# Designing a nanobody against a YkgJ family protein

The target is a YkgJ family cysteine cluster protein from Thermoprotei.

Target sequence: MVLTLEDIERITAAGYRLEEFAEYRDGFVRLRNVDGHCVFLDPATGRCRIYPVRPLGCRLYPLVYDPVRDEVLVDDLCPRADEVRRAVGDPNRYRYVMRRLLRSALRTAQVYGEALRNTYPSPKE

Starting nanobody, numbered sequentially along the chain: QVQLVESGGGLVQAGGSLRLSCAASGREGIILSMGWFRQAPGKERDIVAAILYISFEPYYADSVKGRFTISRDNAKNTVYLQMNSLKPEDTAVYYCNAELADEDNGRIEYSWGQGTQVTVSS

Computed backbone of the complex, before any changes:
């Protein structure tokens, strides 16, 4: 999940350190994964430990954005994808919020990308 | 701007039930989530339950799980909180909250209701 500057501000204000939850990968600052799931997912309960301050992308999933075609799609990997398609109607209604997410994620990479690549301990741990 | 109007609060005996509703009106935008927070006297405002509008995923605080159910009206921008097996410690002002994206520019906005009192007598 890519992070916005506002996401980082909310999560750090809630008491988390940047290196604890963020990593630089593939040109973006992203939430870390642990054992195949989000670092904040409690696997025993299936709950997000930071629900009140959760990233914008978590509110929009399973919507995904194709910037080349300027299209919003439902992620087929979501187990409820067909249900989401029926309920959402035209996913392109979300185009502007998805573009805003992408622009903010690119800005986050400009601000924090260098610090996260060089920070010890490694975000992968 | 969106306006949130709560209803359904009141006085109830322990073990009783209440159903809160929250209706969103005005310039709606795209709702991303709606939910309920509560604040008891001398306490911080805490999340109670929420529902994501795209994935339908509900969230419940541990203190209410199994007793409270959040739901939404598919035809309207309204959410409900069914509160069963109420306890005196559930006494608080309950606030509706909504997160919205502006359909034309993608700006994210948050809105709060004025609150509704729930009092559970022992």
């Amino acid at each position: 999940m890519v992070l916005t500057l506002e996401d980082i501000e909310r999560i750090t204000a809630a008491g988390y350190r940047l290196e604890e939850f963020a990593e630089y990968r593939d040109g973006f600052v992203r939430l870390r994964n642990v054992d195949g799931h989000c670092v904040f997912l409690d696997p025993a309960t299936g709950r997000c430990r930071i629900y009140p301050v959760r990233p914008l992308g978590c509110r929009l999933y399973p919507l995904v954005y194709d910037p080349v075609r300027d299209e919003v799609l439902v992620d087929d990997l979501c187990p409820r994808a067909d249900e989401v398609r029926r309920a959402v109607g035209d996913p392109n209604r979300y185009r502007y919020v998805m573009r805003r997410l992408l622009r903010s994620a690119l800005r986050t990479a400009q601000v924090y990308g260098e610090a996260l690549r060089n920070t010890y301990p490694s975000p992968k741990e | 701007q969106v306006q949130l109007v709560e209803s359904g609060g009141g006085l109830v005996q322990a073990g009783g039930s209440l159903r809160l509703s929250c209706a969103a009106s005005g310039r709606e935008g795209i709702i991303l989530s709606m939910g309920w927070f509560r604040q008891a006297p001398g306490k911080e405002r805490d999340i109670v339950a929420a529902i994501l509008y795209i994935s339908f995923e509900p969230y419940y605080a541990d203190s209410v799980k199994g007793r409270f159910t959040i739901s939404r009206d598919n035809a309207k921008n309204t959410v409900y909180l069914q509160m069963n097996s109420l306890k005196p410690e559930d006494t608080a002002v309950y606030y509706c909250n909504a997160e919205l994206a502006d359909e034309d520019n993608g700006r994210i906005e948050y809105s709060w209701g004025q609150g509704t009192q729930v009092t559970v007598s022992s």

All structures and outcomes below are computational predictions, and none has been confirmed by experiment.

## 1. S33A/G106L

The binder's Ser33, in CDR1, only grazes target Arg54, while Gly106, in CDR3, brushes target Tyr96, Val97 and Arg100. Tighter binding is computed for S33A/G106L, which becomes the running best. Ala33 has no steady contact, but Leu106 rests against target Leu56 and Arg100. Filling the space beside glycine plausibly helps, although neither change is tested alone.

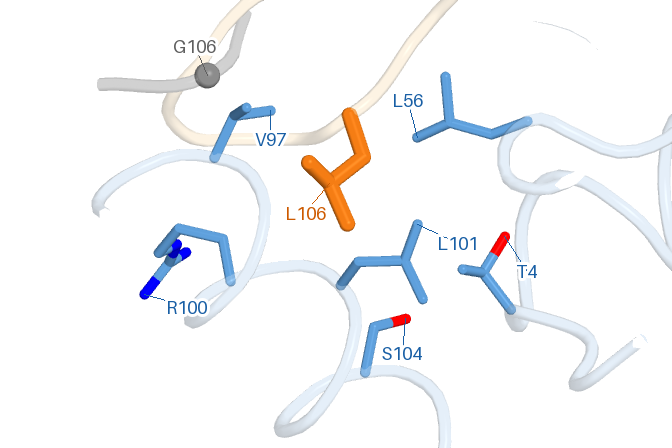
G106L near target Leu56, Val97 and Arg100, with the old residue in gray (overlaid on the new pose), the new one in orange and target residues in blue. Each close-up shows one of several predicted models, with close polar atoms joined by dashes; the text counts only contacts that most of the models share.

## 2. I30L/L52N

In the binder, Ile30 of CDR1 contacts target Tyr94 and Val97, and Leu52 of CDR2 leans on target Arg59. The candidate is a predicted improvement and becomes the running best. Leu30 keeps the same partners, while Asn52 hydrogen-bonds to the backbone of Arg59. An amide can satisfy a backbone polar group as leucine cannot, which may contribute to the pair's gain.

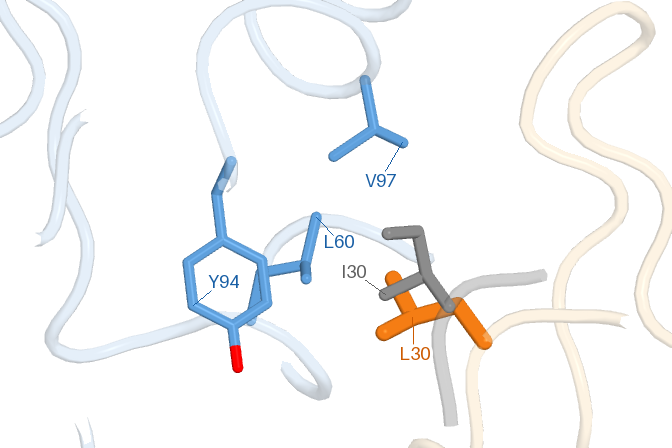
I30L beside target Leu60, Tyr94 and Val97.

## 3. F56L/E57D

Within CDR2, Phe56 lies against target Glu83 and Ala87, and Glu57 forms a salt bridge with target Arg80. Engineered into the running best, F56L/E57D is expected to preserve binding, and it is not adopted. Leu56 of the binder retains only Glu83, and the shorter Asp57 still reaches Arg80. The aromatic ring appears dispensable.

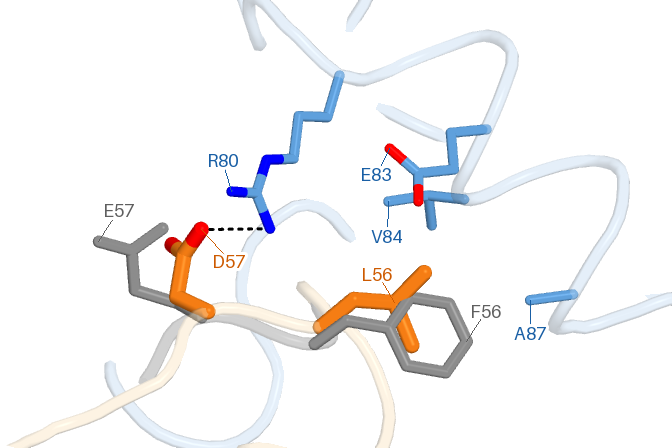
F56L and E57D with target Arg80, Glu83 and Ala87.

## 4. F56V/L106T

This candidate again replaces the binder's Phe56, along with Leu106, which touches target Leu56 and Arg100. Computed binding is essentially unaltered, so the running best stays. Val56 keeps target Glu83. Thr106 keeps its predecessor's partners, adds target Thr4 and Ser104, and hydrogen-bonds to target Glu6. Losses at the binder's Leu32 and Glu103 may offset these additions.

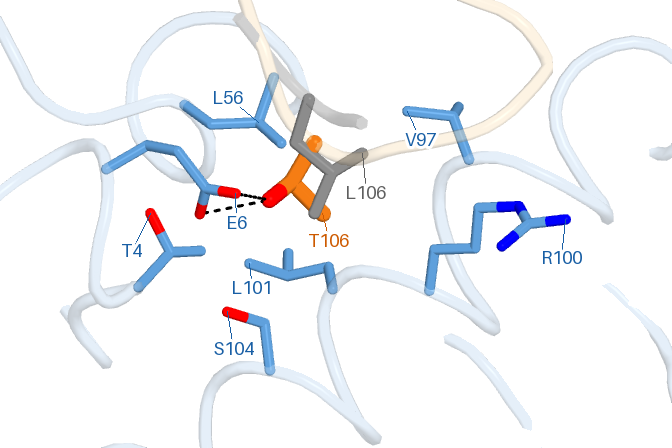
L106T among target Thr4, Glu6, Leu56, Arg100 and Ser104.

## 5. A101L/L106V

Both changes fall in CDR3, where Ala101 scarcely reaches target Leu56 and Leu106 contacts that residue and target Arg100. The prediction is an improvement, making this the running best. Leu101 now lies against target Leu56 and Val97, while Val106 keeps only Arg100. The binder's Ile108 also gains contact with Leu56 and a backbone hydrogen bond to target Glu6. The pair probably covers this hydrophobic patch more snugly.

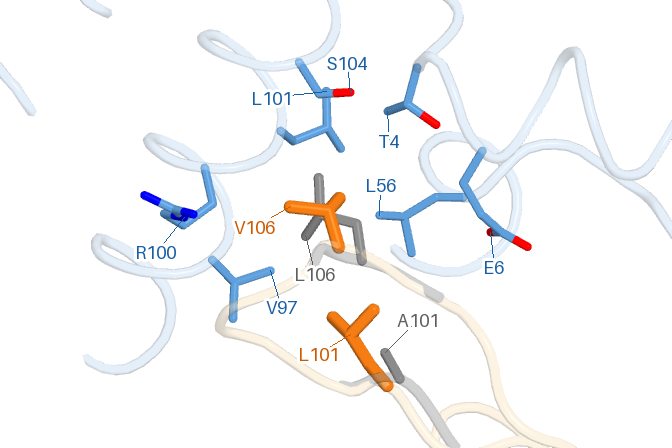
A101L and L106V near target Leu56, Val97 and Arg100.

## 6. S55W/F56L

In CDR2, Ser55 lightly touches target Tyr61, Pro62, Arg80 and Val84, and Phe56 meets target Glu83, Val84 and Ala87. Together, these changes are predicted to loosen binding and are discarded. Trp55 contacts target Tyr61 and Cys78, while the new leucine loses Ala87. Because F56L was tolerated in candidate 3, the bulky tryptophan is the likelier cause.

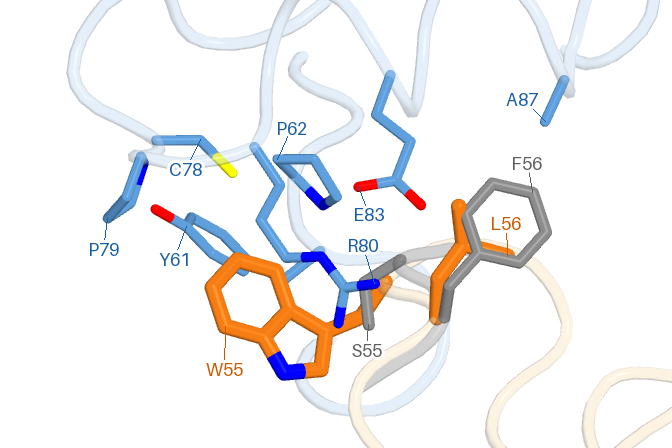
S55W and F56L near target Tyr61, Cys78, Glu83 and Ala87.

## 7. N52E/I108H

The binder's Asn52 bonds to the backbone of target Arg59. Ile108, in CDR3, contacts target Leu56 and Arg59 and bonds through its backbone to target Glu6. Much weaker binding is computed for N52E/I108H, which is dropped. Glu52 forms salt bridges with target Arg54 and Arg59, and His108 hydrogen-bonds to target Glu6 and Arg10. These additions apparently cannot replace the lost bond to Arg59's backbone and the hydrophobic contact with Leu56. The binder's Glu99 also loses its bridge to Arg54.

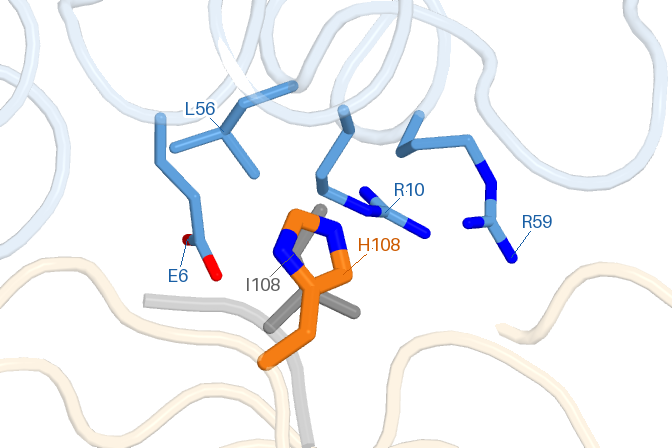
I108H with target Glu6, Arg10, Leu56 and Arg59.

## 8. L32W/D104E

Leu32 of CDR1 rests on target Arg59, while Asp104 of CDR3 hydrogen-bonds to target Tyr96 and, through its backbone, to Arg100. The model predicts a regression, so the running best stands. Trp32 contacts target Leu60 instead, and Glu104 keeps Tyr96 while forming a salt bridge with Arg100. Elsewhere, the binder's Leu30 loses target Tyr94 and Ile108 loses its bond to Glu6, suggesting that the larger residues unsettle their neighbors.

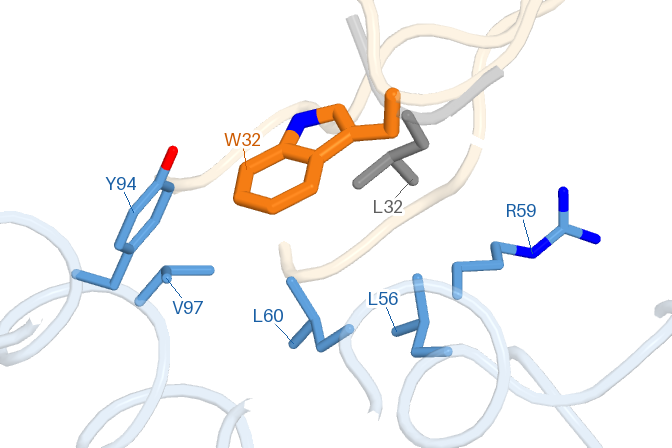
L32W near target Leu56, Arg59, Leu60 and Tyr94.

## 9. I54L/E99Y

Ile54 of CDR2 nestles among target Leu60, Leu63 and Tyr94, and Glu99 of CDR3 forms salt bridges with target Arg54 and Arg59. Introducing I54L/E99Y is predicted to loosen binding greatly, and the candidate is rejected. The model cannot place this binder reliably, so its contacts are unknown. Removing the charge that pairs with the arginines is a plausible cause, but leucine's different branching could also matter.

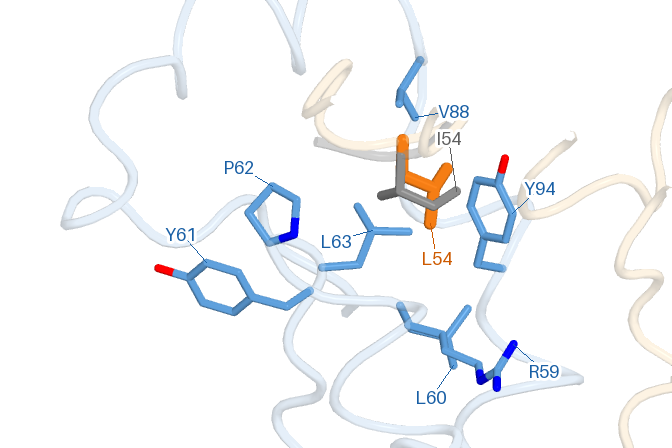
I54L in the region of target Leu60, Leu63 and Tyr94.

## 10. F56G/R107K

The binder's Phe56 covers target Glu83, Val84 and Ala87, and Arg107, in CDR3, forms salt bridges with target Glu6 and Glu9. Computed binding is about the same, and neither change is kept. Gly56 makes a backbone hydrogen bond to target Arg80, while Lys107 touches Glu6 without either bridge. Both original side chains seem to matter less than their contacts suggest.

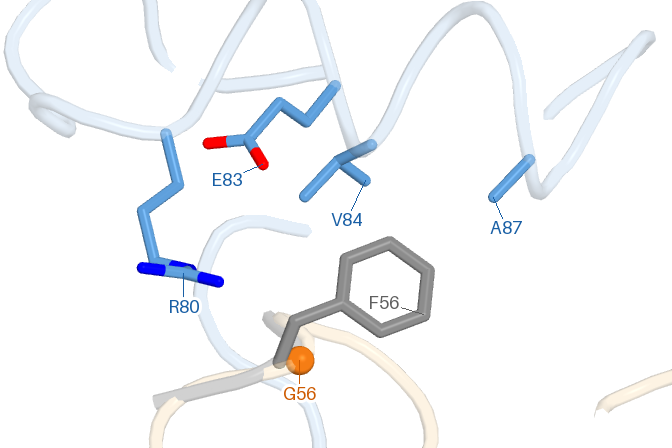
F56G beside target Arg80, Glu83, Val84 and Ala87.

## 11. E57L/Y59F

In CDR2, Glu57 pairs with target Arg80, and Tyr59 lies against target Arg47 and Tyr51. No real difference from the running best is predicted, so it remains in place. Leu57 touches Arg80 without a salt bridge, Phe59 keeps both partners, and the binder's Phe56 gains a backbone bond to Arg80. Neither the charge nor the hydroxyl looks essential.

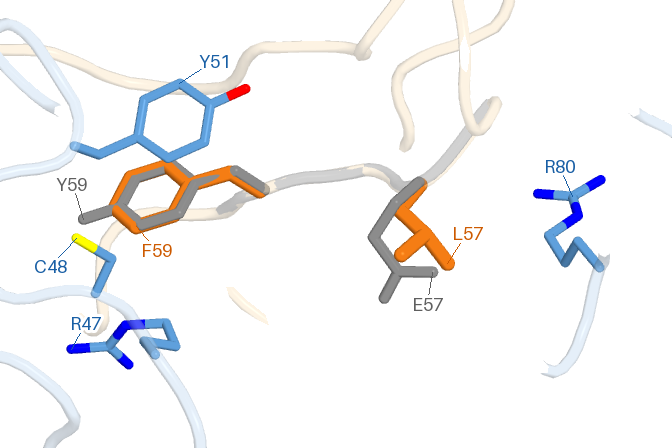
E57L and Y59F with target Arg47, Tyr51 and Arg80.

## 12. L32W/V106W

The binder's Leu32 touches target Arg59, and Val106 touches target Arg100. Placing tryptophan at both positions is expected to loosen binding, and the candidate is set aside. Trp32 spreads over target Leu56, Arg59, Leu60 and Val97, while Trp106 reaches from Leu56 to Ser104. However, the binder's Glu103 loses target Tyr96 and Val97, and Leu30 again loses Tyr94. The large rings may gain contacts at their neighbors' expense.

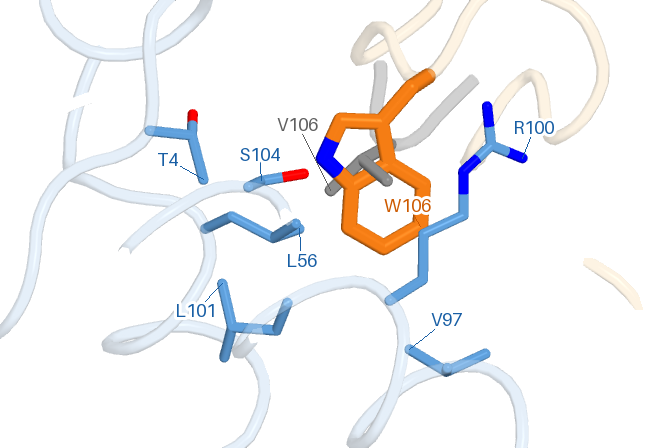
V106W among target Leu56, Val97, Arg100, Leu101 and Ser104.

## 13. Y59W/I108N

The binder's Tyr59 meets target Arg47 and Tyr51, while Ile108 lies against target Leu56 and Arg59. The computed result is far weaker binding, so the pair is abandoned. Trp59 keeps its partners and adds a hydrogen bond to the backbone of target Cys48. Asn108 retains Arg59 and the backbone bond to Glu6 but loses Leu56, as His108 did. The repetition suggests that position 108 needs a hydrophobic side chain, though neither candidate isolates it.

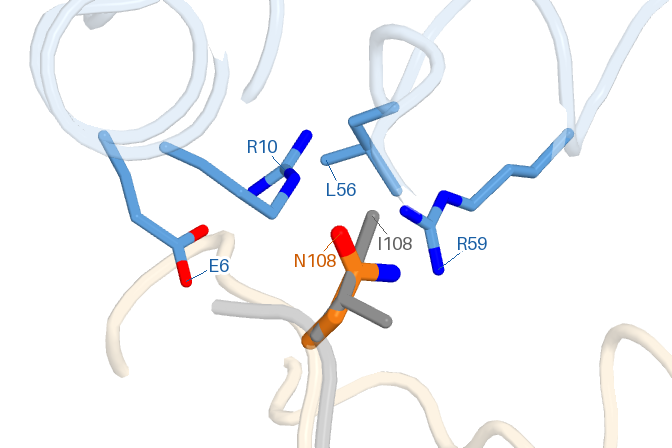
I108N with target Glu6, Arg10, Leu56 and Arg59.

## 14. L30F/P58R

Leu30 of CDR1 contacts target Tyr94, and Pro58 of CDR2 only skims target Arg80. The candidate is predicted to match the running best and does not replace it. Phe30 extends to target Leu60 and Val97, but Arg58 brings a positive charge near Arg80, and the binder's Glu57 loses its salt bridge there. Better packing and repulsion may cancel, or both may be minor.

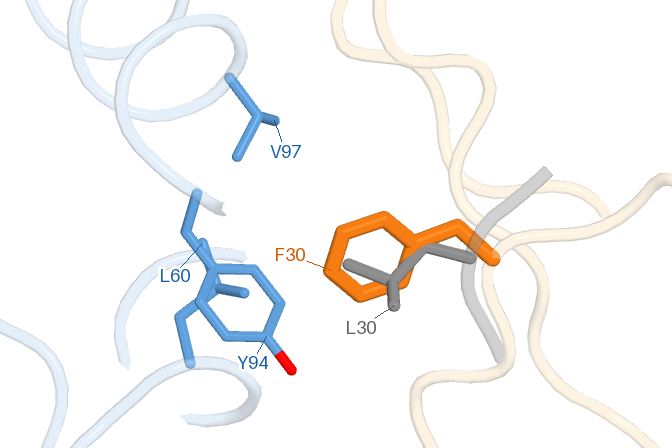
L30F beside target Leu60, Tyr94 and Val97.

## 15. N52D/D104L

The binder's Asn52 bonds to the backbone of target Arg59, and Asp104 bonds to target Tyr96 and Arg100. Built into the running best, N52D/D104L is predicted to weaken binding and is not retained. Asp52 turns to target Tyr51 and Arg54, while Leu104 loses its hydrogen bonds and scarcely reaches Arg100. Either change could be responsible. Like glutamate, aspartate lacks the amide hydrogens that asparagine can donate to a backbone carbonyl.

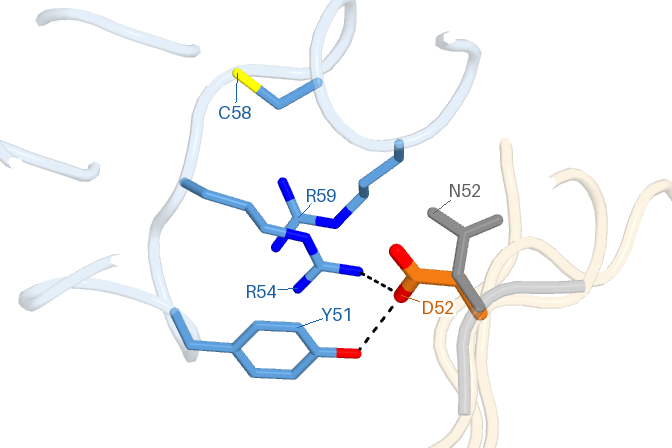
N52D near target Tyr51, Arg54 and Arg59.

## What the predictions favor

Candidate 5 is the best overall. It carries I30L/S33A/L52N/A101L/G106V and is predicted to bind far better than the starting nanobody, with a confidently modelled interface.

Final sequence: QVQLVESGGGLVQAGGSLRLSCAASGREGLILAMGWFRQAPGKERDIVAAINYISFEPYYADSVKGRFTISRDNAKNTVYLQMNSLKPEDTAVYYCNAELLDEDNVRIEYSWGQGTQVTVSS

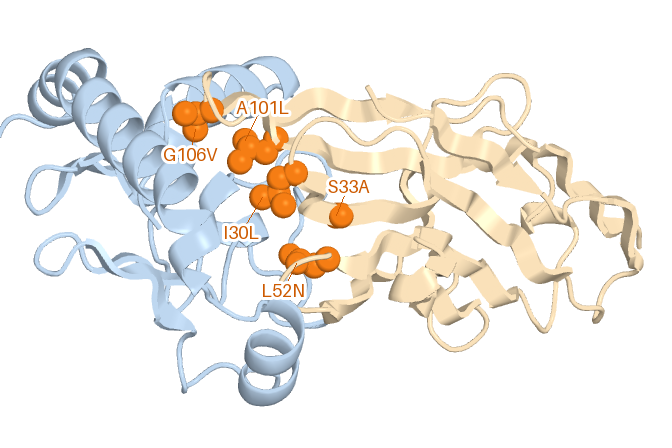
The final complex, with the target in pale blue, the binder in pale orange and side chains that differ from the start as orange spheres.

Because the changes came in pairs, preferences at single positions remain inferences. The predictions favor aliphatic side chains on the target's hydrophobic surface: binder Leu101 and Ile108 against target Leu56, Val106 nearby, and Ile54 against target Leu60, Leu63 and Tyr94. Around target Arg59, they favor the binder's neutral Asn52 for the backbone and acidic Glu99 for the charge shared with Arg54. The binder's Asp104 is also worth keeping beside target Tyr96.

Binder positions 30, 56, 57 and 107 appear more forgiving, and 59 accepts tyrosine or phenylalanine. The predictions argue against acids at 52, polar residues at 108, and tryptophan at 32 or 55, with possible costs for tryptophan at 59 and 106 too. Added bulk or salt bridges seem a poor trade when they displace existing contacts.